Target, a DNA base-flipping protein from Enterobacterales: MDSYDSSPEPLPDTFPVRVWQIVASIPEGYVTTYGDVARLAGSPRAARQVGGVLRRLPEGSTLPWHRVVNRHGAISLTGPDLQRQRQALLSEGVQVSGSGKIDMQKYRWIY

Starting design, a 64-residue minibinder: SAERRRKLIEAFYEIYLFEIEEEGGGPNPRERALRMALRTVESMERRQRAGLFPVPFLDPADLQ

Predicted structure:
């Protein structure tokens, strides 16, 4: 028995927590958009705020933020950061162009 | 799977611990972060077992 299982404390219910849960649920080999995450989190106009939540993740986080791209099906980062996200997606079998574009018809998460 | 569960707990633990320390800490930050991570994953698992989407606040009609 895990001693933490008996806590009466309610589960945290904040926008960042909802974003983390949605992003953690994106399966390997798929992507979604900041707007999709915002809508799934209950705040459909908050796509920029999703970006802020993911940007504040601790360095080295294993949350799969690399599976989140912009509304055009592209990586929003530039330079070395773009290449880091691109390589993470390539390693999961997602085709990504040199400029960070993804075929959303093929790779967009359908839940 | 047990491996996926462990990875999720670790990911949430690191995020919660980071946030607690950013806000000035307080007592037992590692214990509090672990408790929050475990409850987050348990909530996701309960919804998945019930056939619901993993995030507790989504109305399926809003996904159409």
């Amino acid at each position: 028995m895990d001693s933490y299982d008996s806590s009466p404390e309610p589960l945290p219910d904040t926008f960042p927590v909802r974003v983390w849960q949605i992003v953690a649920s994106i399966p390997e080999g798929y992507v979604t958009t900041y707007g999709d995450v915002a809508r799934l989190a209950g705040s459909p106009r908050a796509a920029r705020q999703v970006g802020g939540v993911l940007r504040r993740l601790p360095e080295g986080s294993t949350l799969p933020w690399h599976r989140v791209v912009n509304r055009h099906g592209a990586i929003s980062l530039t330079g070395p950061d773009l290449q880091r996200q691109r390589q993470a997606l390539l390693s999961e079998g997602v085709q990504v162009s040199g400029s960070g574009k993804i075929d959303m018809q093929k790779y967009r998460w359908i839940y | 799977s047990a491996e996926r569960r462990r990875k999720l707990i670790e990911a949430f633990y690191e995020i919660y611990l980071f946030e607690i320390e950013e806000e000035g800490g307080g007592p037992n930050p590692r214990e509090r972060a672990l408790r929050m991570a475990l409850r987050t994953v348990e909530s996701m698992e309960r919804r998945q077992r019930a056939g619901l989407f993993p995030v507790p606040f989504l109305d399926p009609a809003d996904l159409q």

The site centred on a target helix bearing V17, W20, Q21 and I22. The binder's first helix lay across W20 and reached target loop residues L57, P58 and L63. Its second helix met target P12 and Q21, and its C-terminal loop extended toward target L40, W109 and Y111. All structures were modelled and all effects on binding predicted from them, not measured.

## Round 1: K7I/F57R

Binder K7, in the first helix, grazed target T62, while loop residue F57 rested on target D13. The pair was inferior by the score to the starting design, which remained the reference. The variant could not be placed reliably, so contacts offered no explanation.

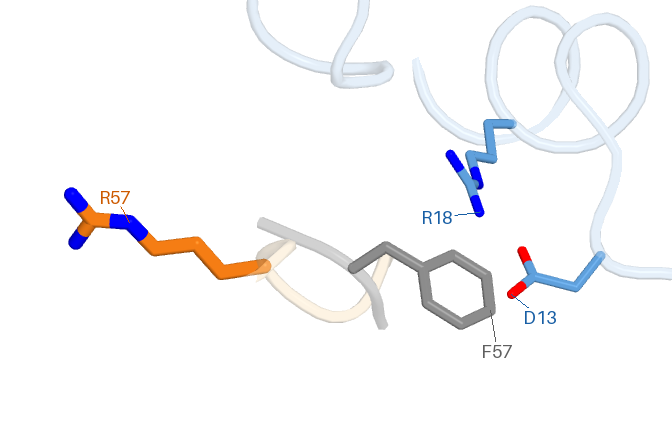
F57R near target D13 and R18, with the old side chain gray, the new one orange and target residues blue. Throughout, dashed lines are the polar contacts of just the one model drawn; a bond that most other predictions lack is treated as absent in the text.

## Round 2: M44V

Binder M44, in the second helix, lay against target Q21. Valine was predicted to be deleterious and was not kept. No dependable pose emerged, but a short, branched residue may have lacked methionine's reach and suited the helix less well.

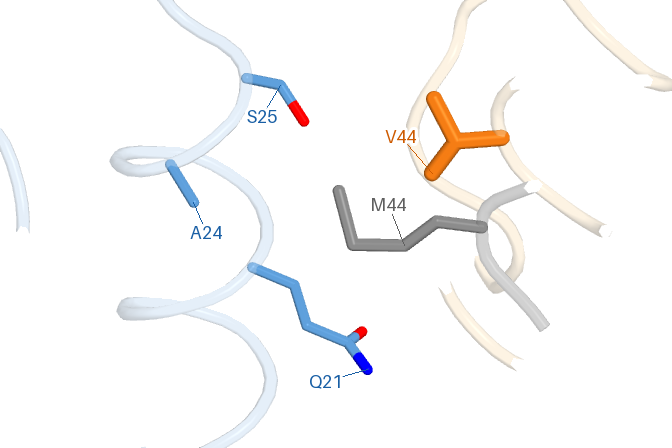
M44V with target Q21, A24 and S25.

## Round 3: I15V/M44S

Binder I15, in the first helix, sat among target W20, L57, P58 and L63, and binder M44 met target Q21. Shortening both brought a large predicted loss, and the pose was uncertain. Reduced hydrophobic packing was a plausible cause, though neither change was tested alone.

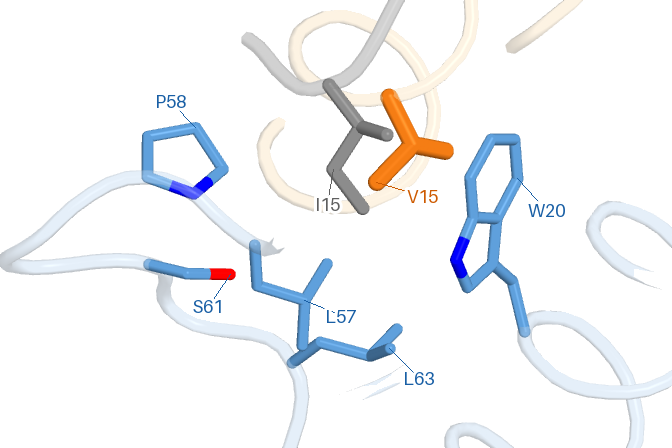
I15V among target W20, L57, P58 and L63.

## Round 4: A11Y/P54N

Binder A11, in the first helix, lightly touched target T62 and L63, and loop residue P54 brushed target S25. The modelled interface deteriorated sharply, with no trustworthy placement. Tyrosine may have been too bulky, or removing proline may have loosened the loop.

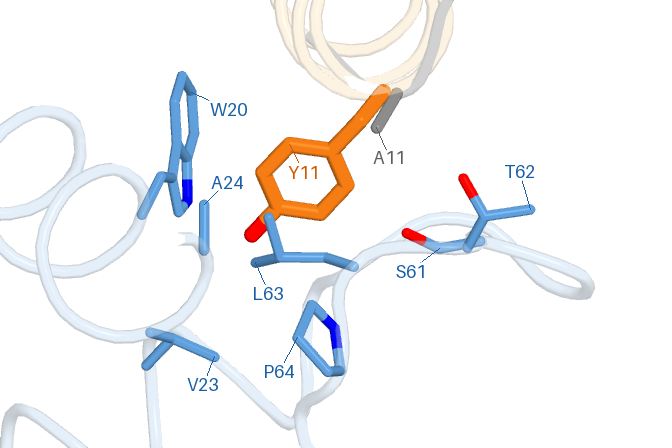
A11Y laid onto the earlier pose, near target W20, A24, T62 and L63.

## Round 5: E14L/F53I

Binder E14, in the first helix, skirted the target loop from P58 to T62. Binder F53 packed against target L40, W109 and Y111. This variant was far inferior by the score. Its contacts could not be assigned, so the loss of the aromatic ring was only one possible explanation.

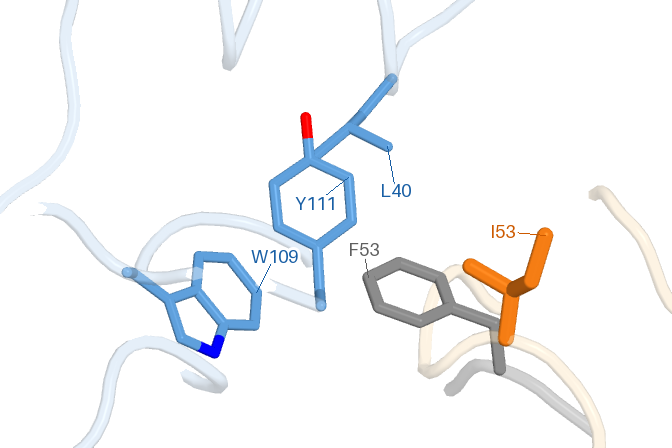
F53I with target L40, W109 and Y111.

## Round 6: F12D/L63N

Binder F12, in the first helix, covered target W20 and Q21, while the binder's own L63, near its C-terminus, just reached target L40. The modelled interaction became much weaker, and the starting design stayed the reference. Although the pose was unresolved, a carboxylate seemed a poor substitute for a ring packed against tryptophan.

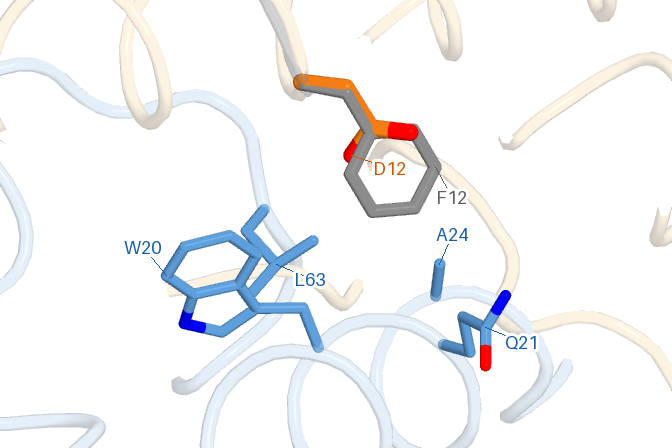
F12D laid onto the earlier pose, with target W20, Q21, A24 and L63.

## Round 7: V55S

Binder V55, in the loop, contacted target Q21 and I22. Serine gave a predicted gain, and this design became the reference.

S55 lay against target L40 and hydrogen-bonded to its backbone. Binder F53 left target W109 and Y111 for S25, binder P54 met target W109, and binder R47 formed a hydrogen bond to target Q21. The benefit may therefore have come from a resettled loop as much as from the hydroxyl itself.

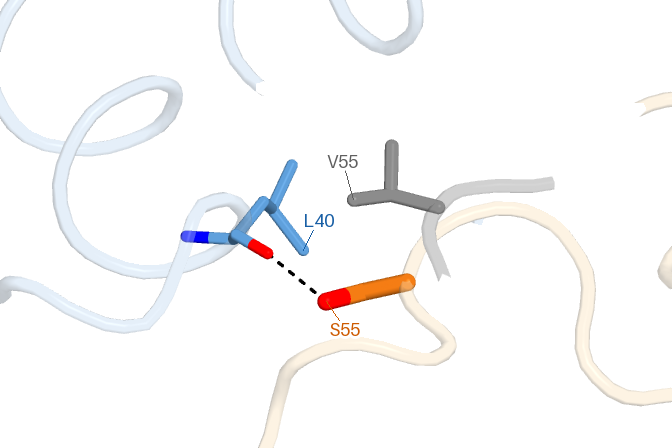
V55S beside target L40, with the old binder laid onto the new pose.

## Round 8: F18H/E21R

In the binder's first helix, F18 leaned on target P58, and E21 had no persistent partner on the target. The modelled interface improved, and both changes were carried forward.

H18 kept a ring against P58, while R21 made no lasting contact. The contacts did not explain the gain; a more polar ring or the altered charge could have contributed.

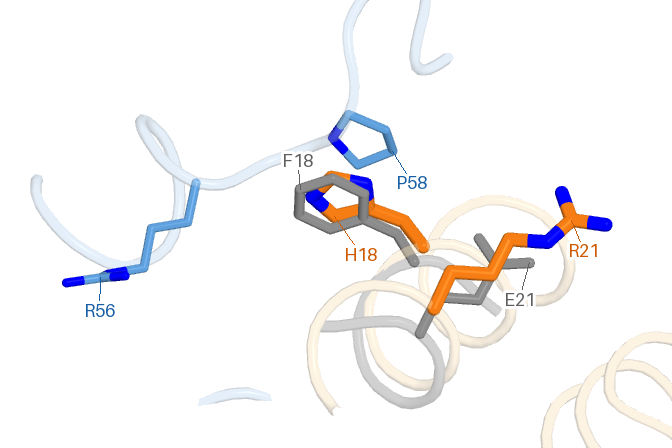
F18H/E21R with target R56 and P58.

## Round 9: S43A

Binder S43, in the second helix, only skimmed target P12. Alanine was predicted to be neutral and was not adopted. It had no stable target contact, suggesting that the hydroxyl had added little.

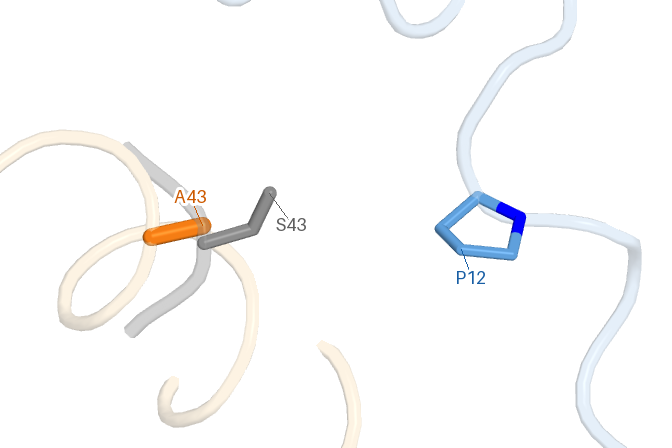
S43A near target P12.

## Round 10: F12I/Y16R

In the reference, binder F12 touched target W20, Q21 and A24, and Y16, one helical turn along, touched target V17 and W20. Replacing both rings produced a large predicted loss.

The binder shifted, with I12 retaining only W20 and R16 turning to target P10. Binder I15 lost target L63, and the second helix rearranged its contacts around target V17 and Q21. Poorer cover of W20 and its surroundings was the likely cost, although the two changes could not be separated.

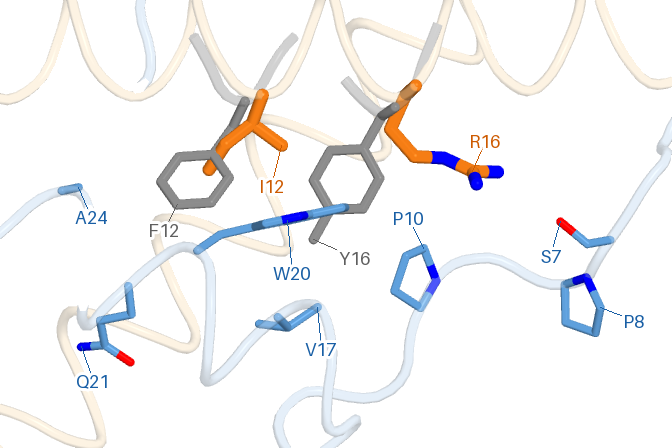
F12I/Y16R with target P10, V17, W20, Q21 and A24.

## Round 11: S55N

Binder S55 touched target L40 and hydrogen-bonded to its backbone. With asparagine the modelled interaction was essentially unchanged, so serine stayed.

N55 only grazed L40, while a backbone hydrogen bond appeared between binder T40 and target Q21. Either this compensated, or the serine's bond had not been essential.

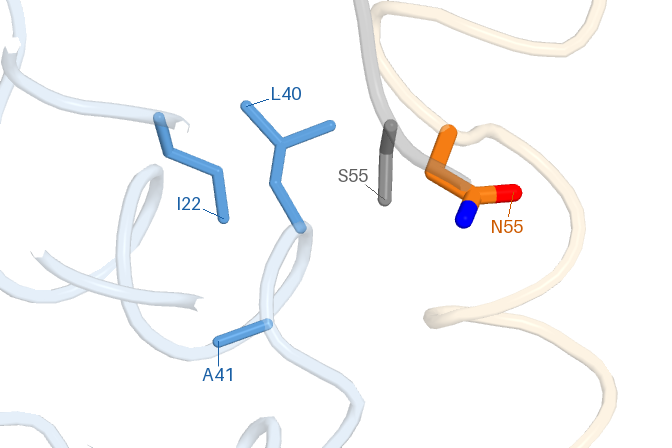
S55N with target I22, L40 and A41.

## Round 12: F12Y

This change added a hydroxyl to the binder ring seated on target W20, Q21 and A24. It was predicted to be strongly deleterious.

The pose moved, and Y12 kept only W20. The space probably fitted phenylalanine too closely to accept an extra polar group, so an aromatic ring alone was not enough.

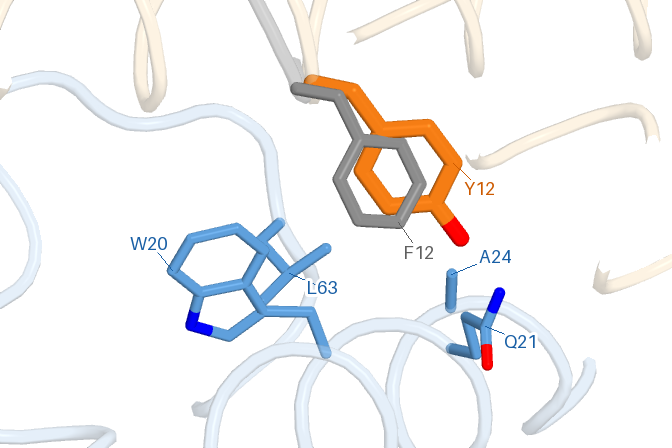
F12Y with target W20, Q21, A24 and L63.

## Round 13: R47M/L58A

Binder R47, in the second helix, by now made only marginal contact with target Q21. Binder L58, in the loop, brushed target R39, L40 and G42. The pair was superior by the score and became the reference.

M47 remained at the edge of Q21, and A58 had no regular target contact. The binder shifted, and its T40 gained a backbone hydrogen bond with target Q21. Better seating of the second helix may have been responsible, but neither change could be credited alone.

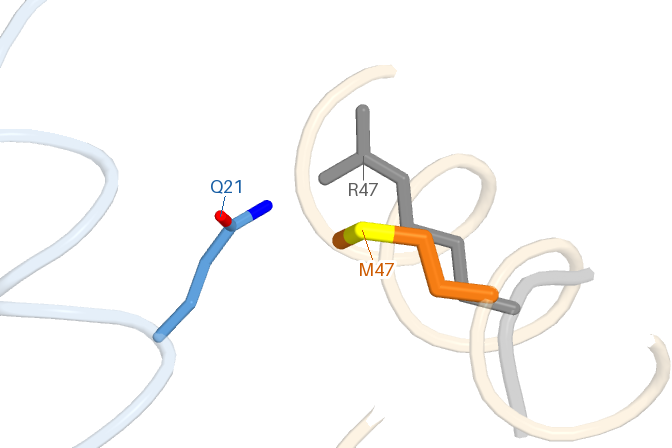
R47M beside target Q21.

## Round 14: A11N

Binder A11 still sat just within reach of target T62 and L63. Asparagine made the modelled interaction much weaker.

This happened even though N11 hydrogen-bonded to T62 and packed against L63. Crowding, or the cost of stripping water from an amide, may have outweighed those contacts. Crowding would also fit the tyrosine variant in round 4.

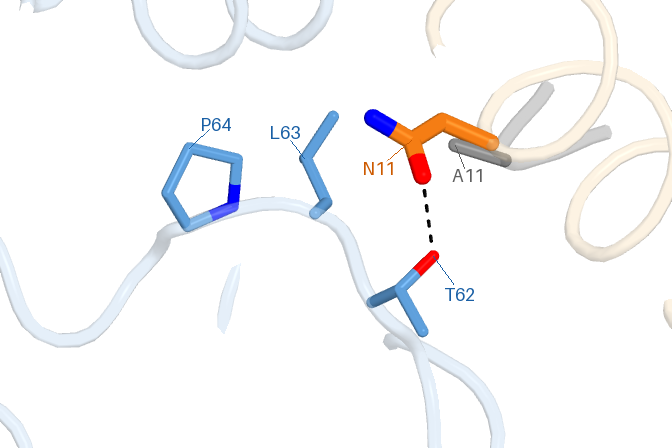
A11N with target T62, L63 and P64.

## Round 15: D62E

Binder D62, near the end of the loop, had no consistent contact with the target. Glutamate brought neither a predicted gain nor a loss, and the reference stood. E62 was equally unengaged, as might be expected for a peripheral change that preserved charge.

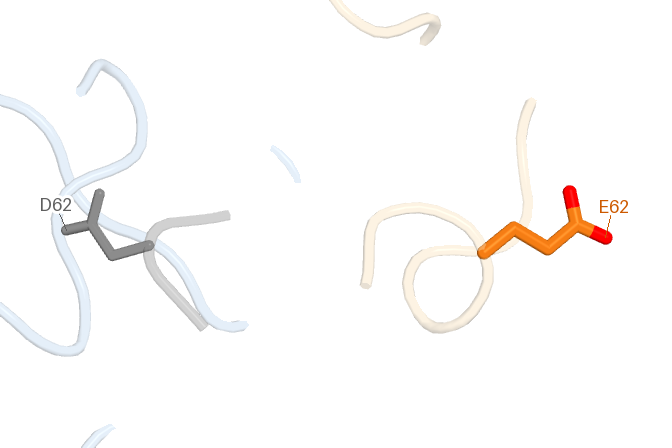
D62E with the old binder laid onto the new pose and no target residue close enough to draw.

## Round 16: I15S/S43A

Binder I15 bridged target W20, L57, P58 and L63, while binder S43 lightly touched target Q21. The modelled interface deteriorated severely.

The binder adopted a different pose, with S15 hydrogen-bonded to target R39 and the backbone of target P44, and A43 grazing target L40 and I110. Since S43A had been neutral on an earlier reference, loss of the hydrophobic anchor at position 15 was the likely cause.

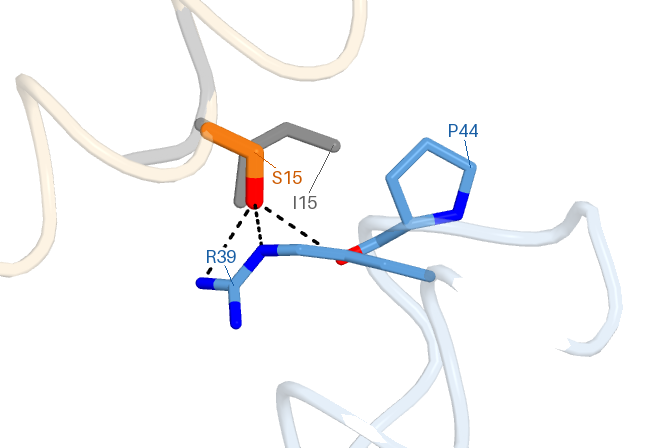
I15S with target R39 and P44, the old binder laid onto the new pose.

## The final design and what the predictions favored

The best design came from round 13: SAERRRKLIEAFYEIYLHEIREEGGGPNPRERALRMALRTVESMERMQRAGLFPSPFADPADLQ

It carried F18H/E21R/R47M/V55S/L58A, was far superior to the start by the score, and had a confidently predicted interface.

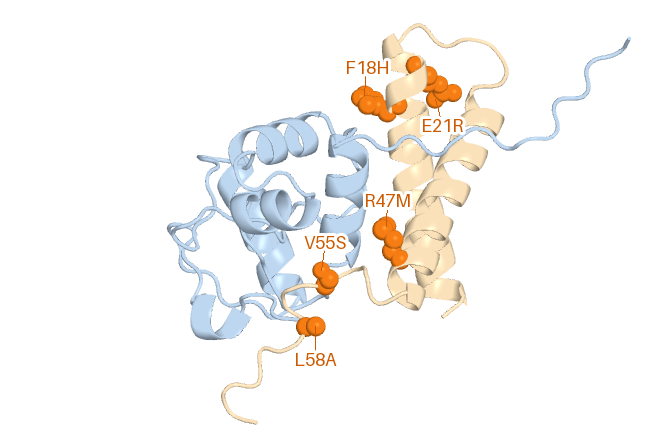
The final complex, with the target pale blue, the binder pale orange and side chains that differ from the start as orange spheres.

The predictions favored a binder that enclosed target W20, here with F12, I15, Y16 and E19 of the first helix. Phenylalanine was preferred at position 12, even over tyrosine. Position 15 appeared to need a full-sized hydrophobic side chain spanning target W20 and the L57, P58 and L63 loop. A small alanine suited position 11, and histidine served at 18 against target P58. The case for tyrosine at 16 rested on a paired change.

Target Q21 was the other focus, held by binder T40, M44 and F53, with methionine favored over valine at 44. Binder F53 also met target I22, binder P54 rested on target W109 and Y111, and binder R39 hydrogen-bonded to the backbone of target E9. Serine or asparagine suited position 55, although the serine's bond to target L40 was not among the final contacts.

The predicted gains came from changes around the edge of this core and in the loop. The predictions disfavored shrinking the hydrophobic anchors, making them polar or enlarging position 11, even when the new side chain formed a hydrogen bond.